# Editing an antibody Fv against a Bacillaceae cytoplasmic protein

The surface this antibody covered was a patchwork of loops and a C-terminal helix, with exposed aromatic side chains, acidic residues and open stretches of backbone. It belonged to a cytoplasmic protein from Bacillaceae, possibly one domain of it.

Target: MENHVKKAHRFSLNNRKDLEKDTICGCFYCLKIFSPVEITEWWDNEDTAVCPHCGIDSVIGESSGFPITKMFLKEMHKERF

Starting Fv: VH: QVQLVESGPEMRKPGESLKISCKTSGYTRRKPYIAWVRQLPGKGLQWMGIIDRDDSDKRYHPSVQGHVTMSTDSSLTTAYLQWSSLKASDTGIYYCARALLMSSGNTLIESWGQGTLVTVSS VL: DIQLTQSPDSLAVSLGERATINCKSSQSLLDSGNGRNGLAWYQHKSGQPPKLLFFWASSRDSGVSDRFSGSGSGTDFTLTIDNLQAEDVALYYCQHYYDNIYNFGQGTKLEIK

The two are predicted to dock like this:
Amino acid sequence: MENHVKKAHRFSLNNRKDLEKDTICGCFYCLKIFSPVEITEWWDNEDTAVCPHCGIDSVIGESSGFPITKMFLKEMHKERF
Amino acid sequence: QVQLVESGPEMRKPGESLKISCKTSGYTRRKPYIAWVRQLPGKGLQWMGIIDRDDSDKRYHPSVQGHVTMSTDSSLTTAYLQWSSLKASDTGIYYCARALLMSSGNTLIESWGQGTLVTVSS
Amino acid sequence: DIQLTQSPDSLAVSLGERATINCKSSQSLLDSGNGRNGLAWYQHKSGQPPKLLFFWASSRDSGVSDRFSGSGSGTDFTLTIDNLQAEDVALYYCQHYYDNIYNFGQGTKLEIK
């Protein structure tokens, strides 16, 4: 569990290509789950998603292979923050 | 979880130098900003400044500009606050804090160290 | 730079009642680019480091009780604590992160009446 959460965080960086094919994503700071089409701000040369709800670069999409659930996002939050 | 551990209490006389430290630990994917905030006796919290962890970008509150220096260790785990010449009015508690880059381009203090007590007296 | 003025400087409120703390900014904190106000609230209990309560004025940080709420926009902001508990005794600060110098308000001391 802990090892899986640490591996998941890397999918919040340079994730635009993956998010553009995803239908669901979540933020592990504010814990909101939403559609990637809502993302309007990108960092790292327009390649890293910024959460449209809290403004932090903590977005992970379903193509990461990790569950996009509030429970898993809470675990990522605890580990990172 | 990210943790910030500050160096221990310091006692000094006016005119002496001092360098205090703030060590960060835990998972970090992106180098965080470190803010310094002080609380002088009988006063509230005062933002002193912020530094990018690679020491490439730093801003000071005008009230401390030229009096203190913020810096970081090239090993990337420690931030420092230092005085070349302390004043009695520097007595207070000094917090380091992790600041997150926000969508506005500004930074939000998200977590705090335990504080370092600095006592400057004759 | 932008100054924040809190009111009151101190207040005493009975257990179970509502505490209200105001923060007024010398200029608008509303970012036209993202529609958010660059204002945060912190709780500072004796013997502990400060704790983030709210950011963007009304966004609750993780682990903050739903008895707390943040509101306001532009220049006027409010922290409200419903059903006041003994553990809420603390100093409360607003802080802006709108411009280059991120001043705190002077603080508000909350006590149990």

The structures were all modeled, and every binding outcome is a prediction drawn from those models, not a measurement. HC and LC mark the antibody's heavy and light chains, each numbered sequentially; residues without either prefix belong to the target.

## 1. LC D61W

LC D61, in CDR-L2, hydrogen-bonded to Y29 before becoming tryptophan. The predicted effect was strongly negative. No reliable bound arrangement emerged, so any explanation is tentative, but a bulky ring probably could not stand in for a small hydrogen-bond acceptor. The starting design remained the current lead.

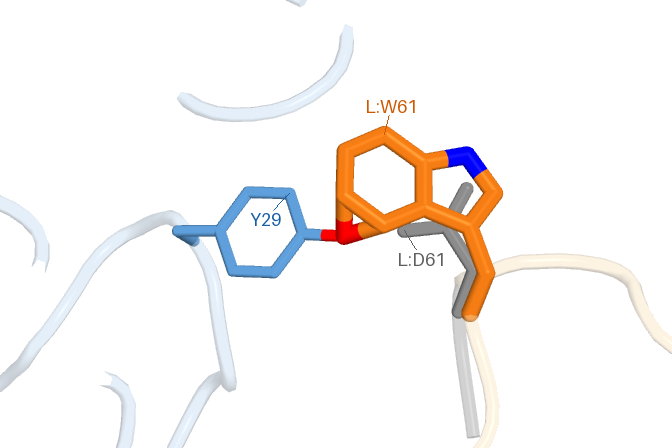
LC D61W beside Y29, with the old side chain in gray, the new one in orange and target residues in blue. The close-ups each come from a single predicted structure, whose polar contacts are dashed; a bond that most other predictions lack is treated as absent in the text.

## 2. LC S62L

Next door, LC S62 rested against H77 in the target's helix. With leucine there, the design was predicted to bind more tightly and became the current lead. Leucine kept H77 and also reached L31, likely covering greasy surface that serine left open. HC Q1 also gained a backbone hydrogen bond with K78.

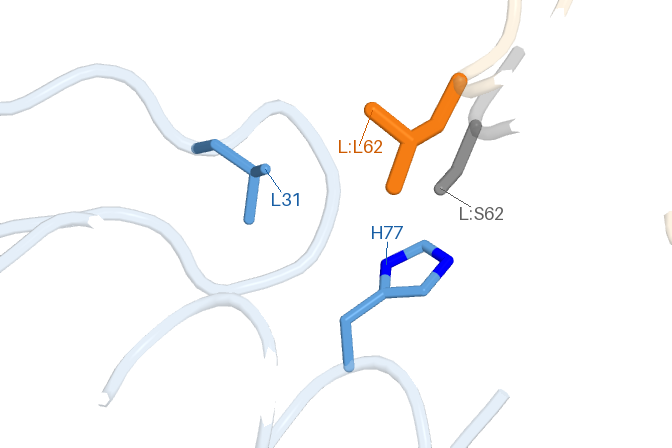
LC S62L with L31 and H77.

## 3. HC R29Y

HC R29, in CDR-H1, lay against L13 in the current lead. Tyrosine left predicted binding essentially unchanged and was not kept. It touched H9, R10 and L13 and hydrogen-bonded to the R10 backbone, but the extra contacts brought no evident benefit.

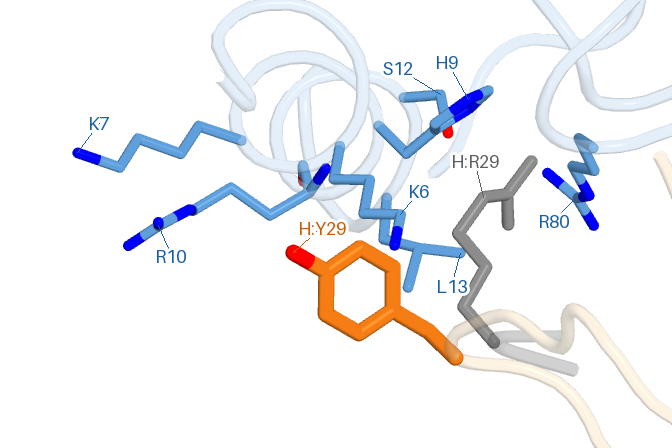
HC R29Y near H9, R10, L13 and R80.

## 4. HC R29S, K31R, P32D and S103R

Of the residues replaced, HC R29 touched L13, HC K31 and HC P32 had no lasting contacts, and HC S103 lay against G55, bonded backbone to backbone. The predicted effect was positive, and all four edits entered the current lead.

HC R31 touched L13 and took over the salt bridges to D44 and D57 from HC R30. HC D32 paired with R80, HC R103 leaned on W43, and HC S29 only grazed R80. Better charge matching is a plausible reason, though this design alone could not credit any single edit.

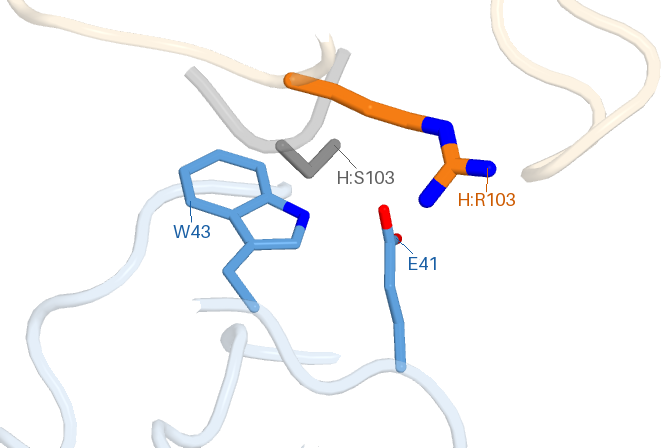
HC S103R with E41 and W43, the old binder overlaid on the new pose.

## 5. HC M102L and T107E, LC R36K and L62S

HC M102 touched W43 and I56, while HC T107 had no stable partner. LC R36 formed a salt bridge with E41, and LC L62 covered L31 and H77. The combination was predicted to bind much more weakly and was dropped.

HC L102 retained only I56, HC E107 found no partner, and LC K36 bonded to the H53 backbone instead of E41. LC S62 lost L31, and the HC D32 bridge to R80 disappeared. Undoing the earlier leucine edit probably contributed, but the blame could not be apportioned.

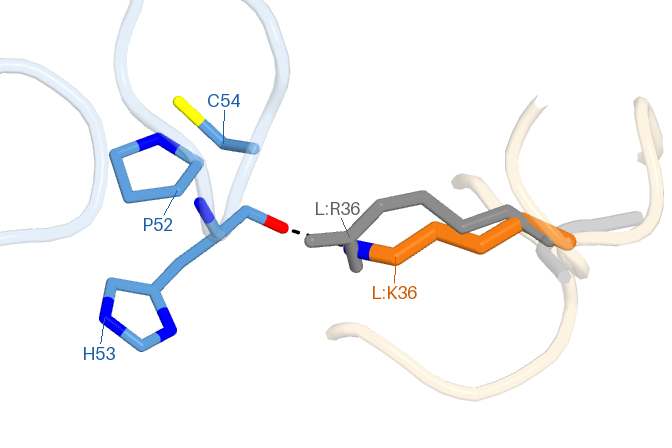
LC R36K with P52, H53 and C54, the old binder overlaid on the new pose.

## 6. HC M102L

Here HC M102, the CDR-H3 residue against W43 and I56, became leucine on its own. Predicted binding held steady, and methionine stayed. Leucine merely brushed W43, G55 and I56, while HC R31 and HC L101 picked up W43, perhaps compensating. This edit alone therefore did not explain design 5.

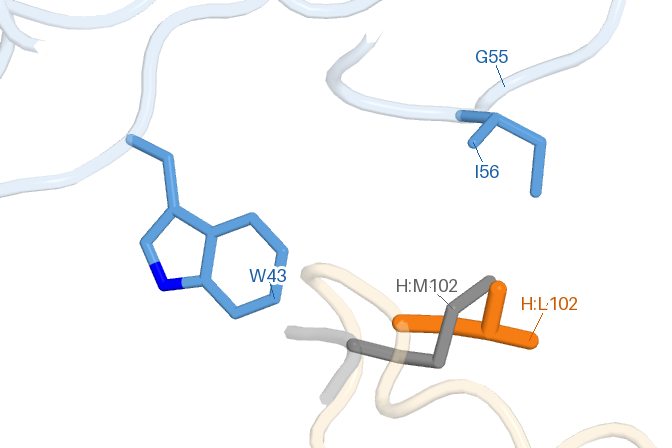
HC M102L with W43, G55 and I56.

## 7. LC D61E

LC D61 both touched Y29 and hydrogen-bonded to it. Lengthening it to glutamate had a neutral predicted effect, and aspartate was retained. Both interactions survived, suggesting that a carboxylate of either length suited this tyrosine in a way tryptophan had not.

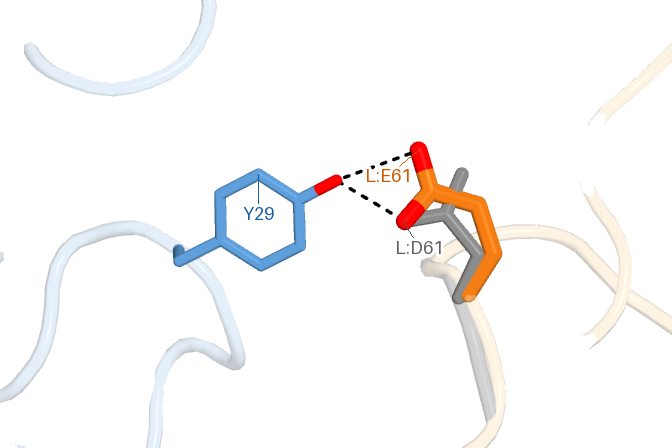
LC D61E beside Y29.

## 8. HC L100N

HC L100, in CDR-H3, sat against the terminal F81. The asparagine design was predicted to bind far more weakly and was set aside. The new side chain only skimmed I56 and F81. Although similar to leucine in size, a polar amide was probably a poor match for these hydrophobic neighbors.

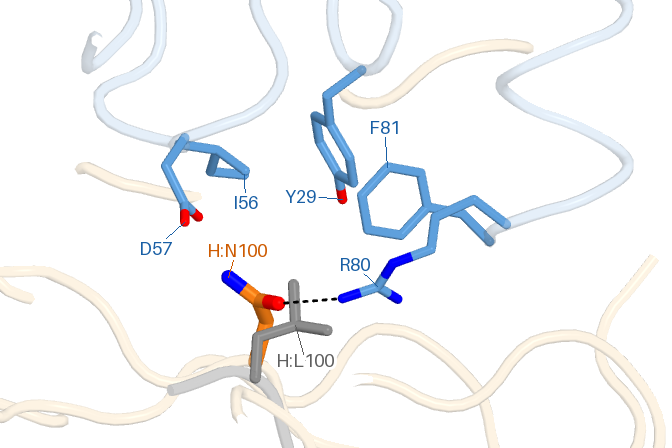
HC L100N among Y29, I56 and F81.

## 9. LC S59L

LC S59, in CDR-L2, hydrogen-bonded to the C54 backbone. Swapping it for leucine had a positive predicted effect, giving a new current lead.

Leucine settled against C54, so nonpolar contact may have been worth more here than the hydrogen bond. Other contacts shifted too: HC L100 gained Y29, HC L101 gained W43, and HC R103 moved from W43 to E41, which LC N34 released.

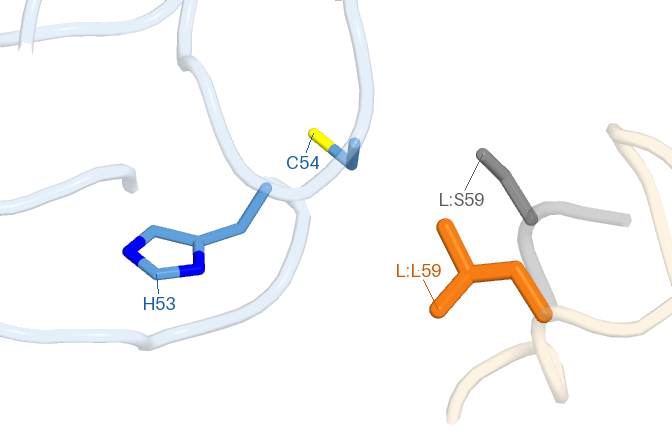
LC S59L with H53 and C54.

## 10. HC Y27F, R31P and L100K, LC W56F

HC Y27 touched H9 and R80, HC R31 bridged to D44 and D57, HC L100 contacted Y29 and F81, and LC W56 hydrogen-bonded to the C54 backbone. Together, the edits had a strongly negative predicted effect and were discarded.

The modeled complex was too uncertain to read contacts from. Proline removed a positive charge, lysine put one at a hydrophobic site, and phenylalanine lacked tryptophan's hydrogen-bond donor; any of these could have mattered.

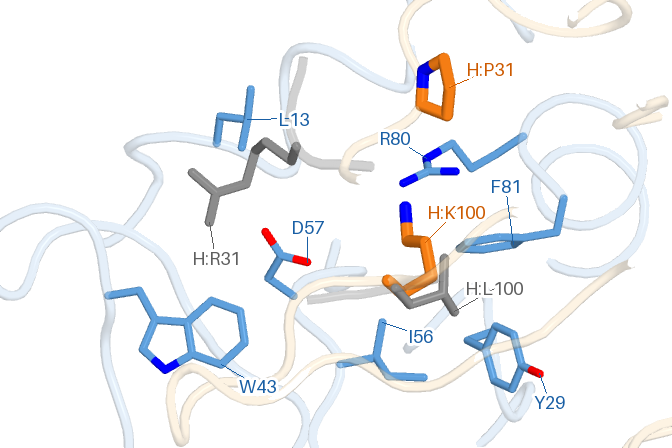
HC L100K and R31P near Y29, D57 and F81, with the variant overlaid on the earlier design's pose.

## 11. HC D32L

HC D32 formed a salt bridge with R80. With leucine in its place, the design was predicted to bind more weakly, so aspartate stayed. Leucine found no lasting partner, and HC Y27 lost H9. The charge pair apparently helped, perhaps also by offsetting the positive HC R98 near R80.

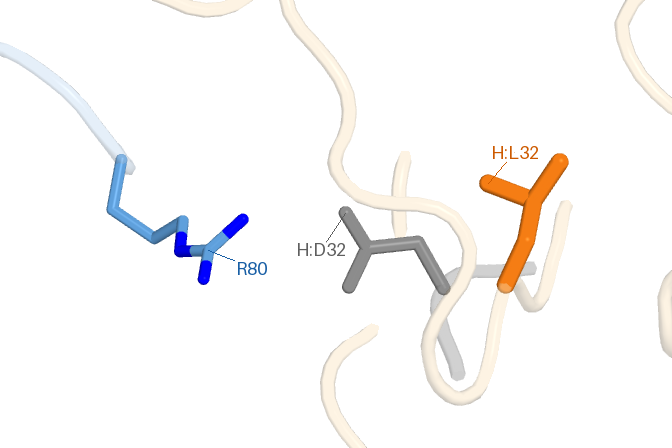
HC D32L beside R80.

## 12. HC R31K

HC R31 paired with the acidic D44 and D57. Lysine made no appreciable difference to predicted binding, and the current lead kept arginine. The salt bridges persisted, suggesting that either long, positive side chain could serve in this version of the loop.

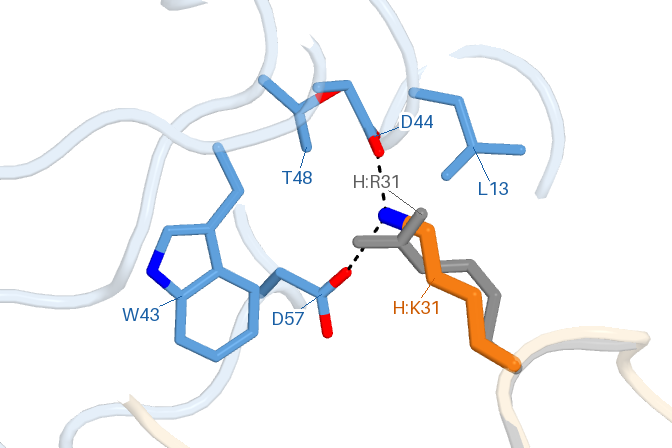
HC R31K with D44 and D57.

## 13. HC R31S

The same HC R31, partner to D44 and D57, next became serine. This time the predicted effect was sharply negative, and the edit was dropped. Serine lost the salt bridges and made only glancing contact with R80. Alongside the lysine result, this pointed to positive charge and reach as the likely requirements.

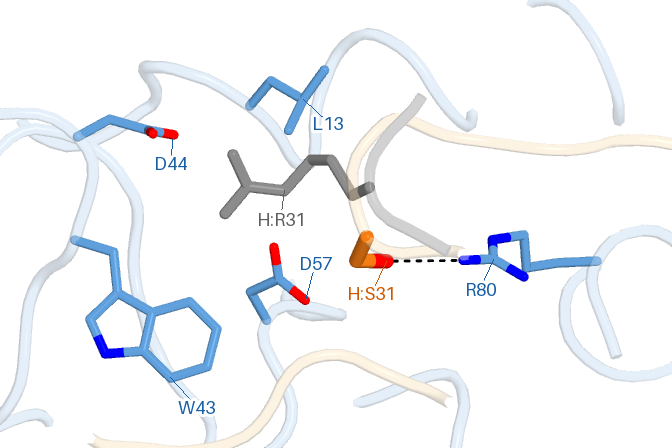
HC R31S near D44, D57 and R80.

## 14. HC R103Y

HC R103, in CDR-H3, lay against E41 and formed a salt bridge with it. The tyrosine design was predicted to bind much more weakly and was not adopted. Tyrosine touched V50, C54 and G55 and restored the backbone bond to G55, while LC F55 lost I56. The new contacts apparently could not replace the charge pair.

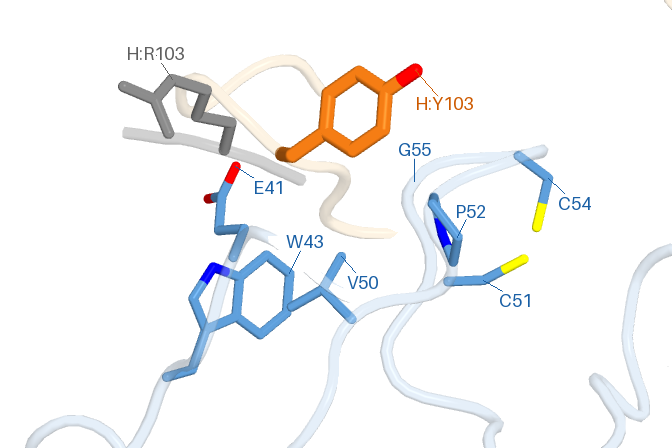
HC R103Y among E41, V50, C54 and G55.

## 15. LC L62W

LC L62, against L31 and H77, was enlarged to tryptophan. The predicted effect was negative, so leucine remained. Tryptophan kept those partners and added K74, so the contacts did not explain the decline. A rigid ring may simply have fitted less comfortably.

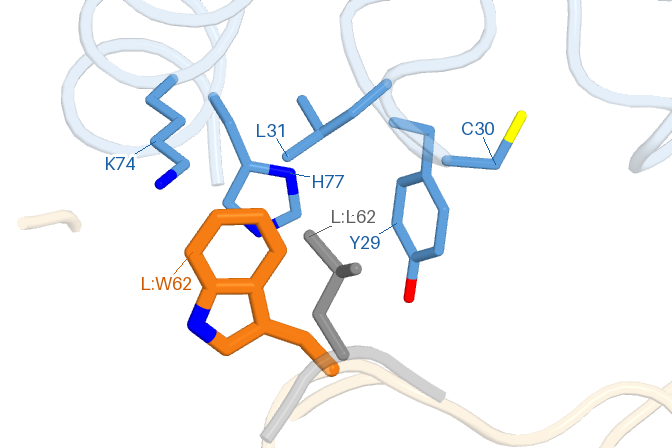
LC L62W with L31, K74 and H77.

## 16. HC M102W

HC M102 touched I56 in the current lead. Tryptophan there was predicted to bind far more weakly and was rejected. It contacted G55 and I56, but HC D32 lost its bridge to R80 and HC R98 lost its hydrogen bond to the F81 backbone. Since leucine had been tolerated, the added bulk probably shifted the heavy chain's fit.

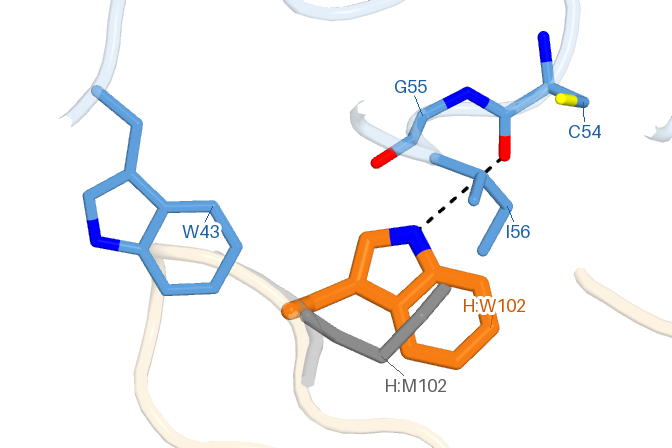
HC M102W with W43, G55 and I56.

## 17. LC L62Y

Tyrosine replaced LC L62 at its site against L31 and H77. The design was predicted to bind more weakly, leaving the current lead in place. Like tryptophan, tyrosine also reached K74, while the HC D32 bridge to R80 and the LC F55 contact with I56 were lost. The site seemed to suit a medium aliphatic side chain better than serine or a large ring.

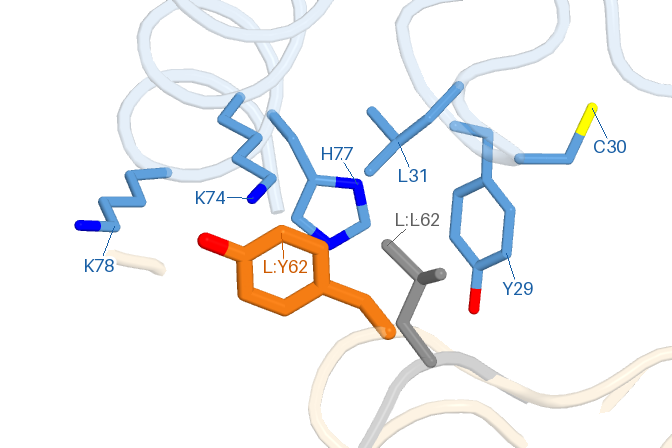
LC L62Y with L31, K74 and H77.

## What this target wants

The best overall was design 9, carrying HC R29S, K31R, P32D and S103R with LC S59L and S62L. Its interface was modeled with confidence, and it was predicted to bind much more tightly than the start.

Final Fv: VH: QVQLVESGPEMRKPGESLKISCKTSGYTSRRDYIAWVRQLPGKGLQWMGIIDRDDSDKRYHPSVQGHVTMSTDSSLTTAYLQWSSLKASDTGIYYCARALLMRSGNTLIESWGQGTLVTVSS VL: DIQLTQSPDSLAVSLGERATINCKSSQSLLDSGNGRNGLAWYQHKSGQPPKLLFFWASLRDLGVSDRFSGSGSGTDFTLTIDNLQAEDVALYYCQHYYDNIYNFGQGTKLEIK

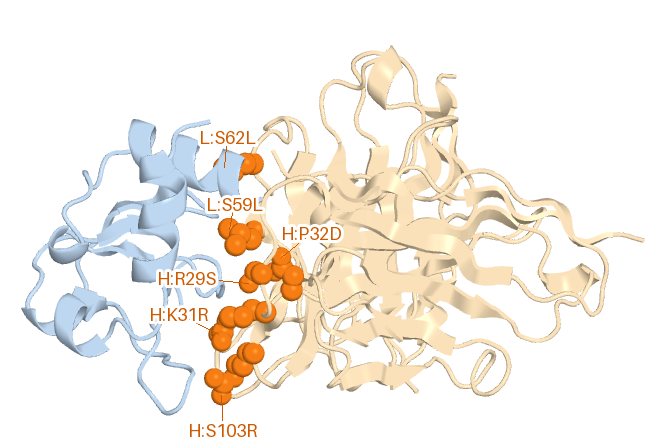
The final complex, with the target in pale blue, the binder in pale orange and side chains that differ from the start as orange spheres.

The predictions favored matched charges: arginine or lysine at HC 31 for D44 and D57, aspartate at HC 32 for R80, and arginine at HC 103 for E41. They also favored aspartate or glutamate at LC 61 for hydrogen bonding to Y29.

At the hydrophobic sites they favored medium-sized side chains: leucine at HC 100 against Y29 and F81, methionine or leucine at HC 102 near I56, and leucine at both LC 59 against C54 and LC 62 against L31 and H77.

They argued against removing the paired charges, making HC 100 polar, or putting large aromatics at HC 102, HC 103, LC 61 or LC 62. Touching more of the target was not enough to improve predicted binding.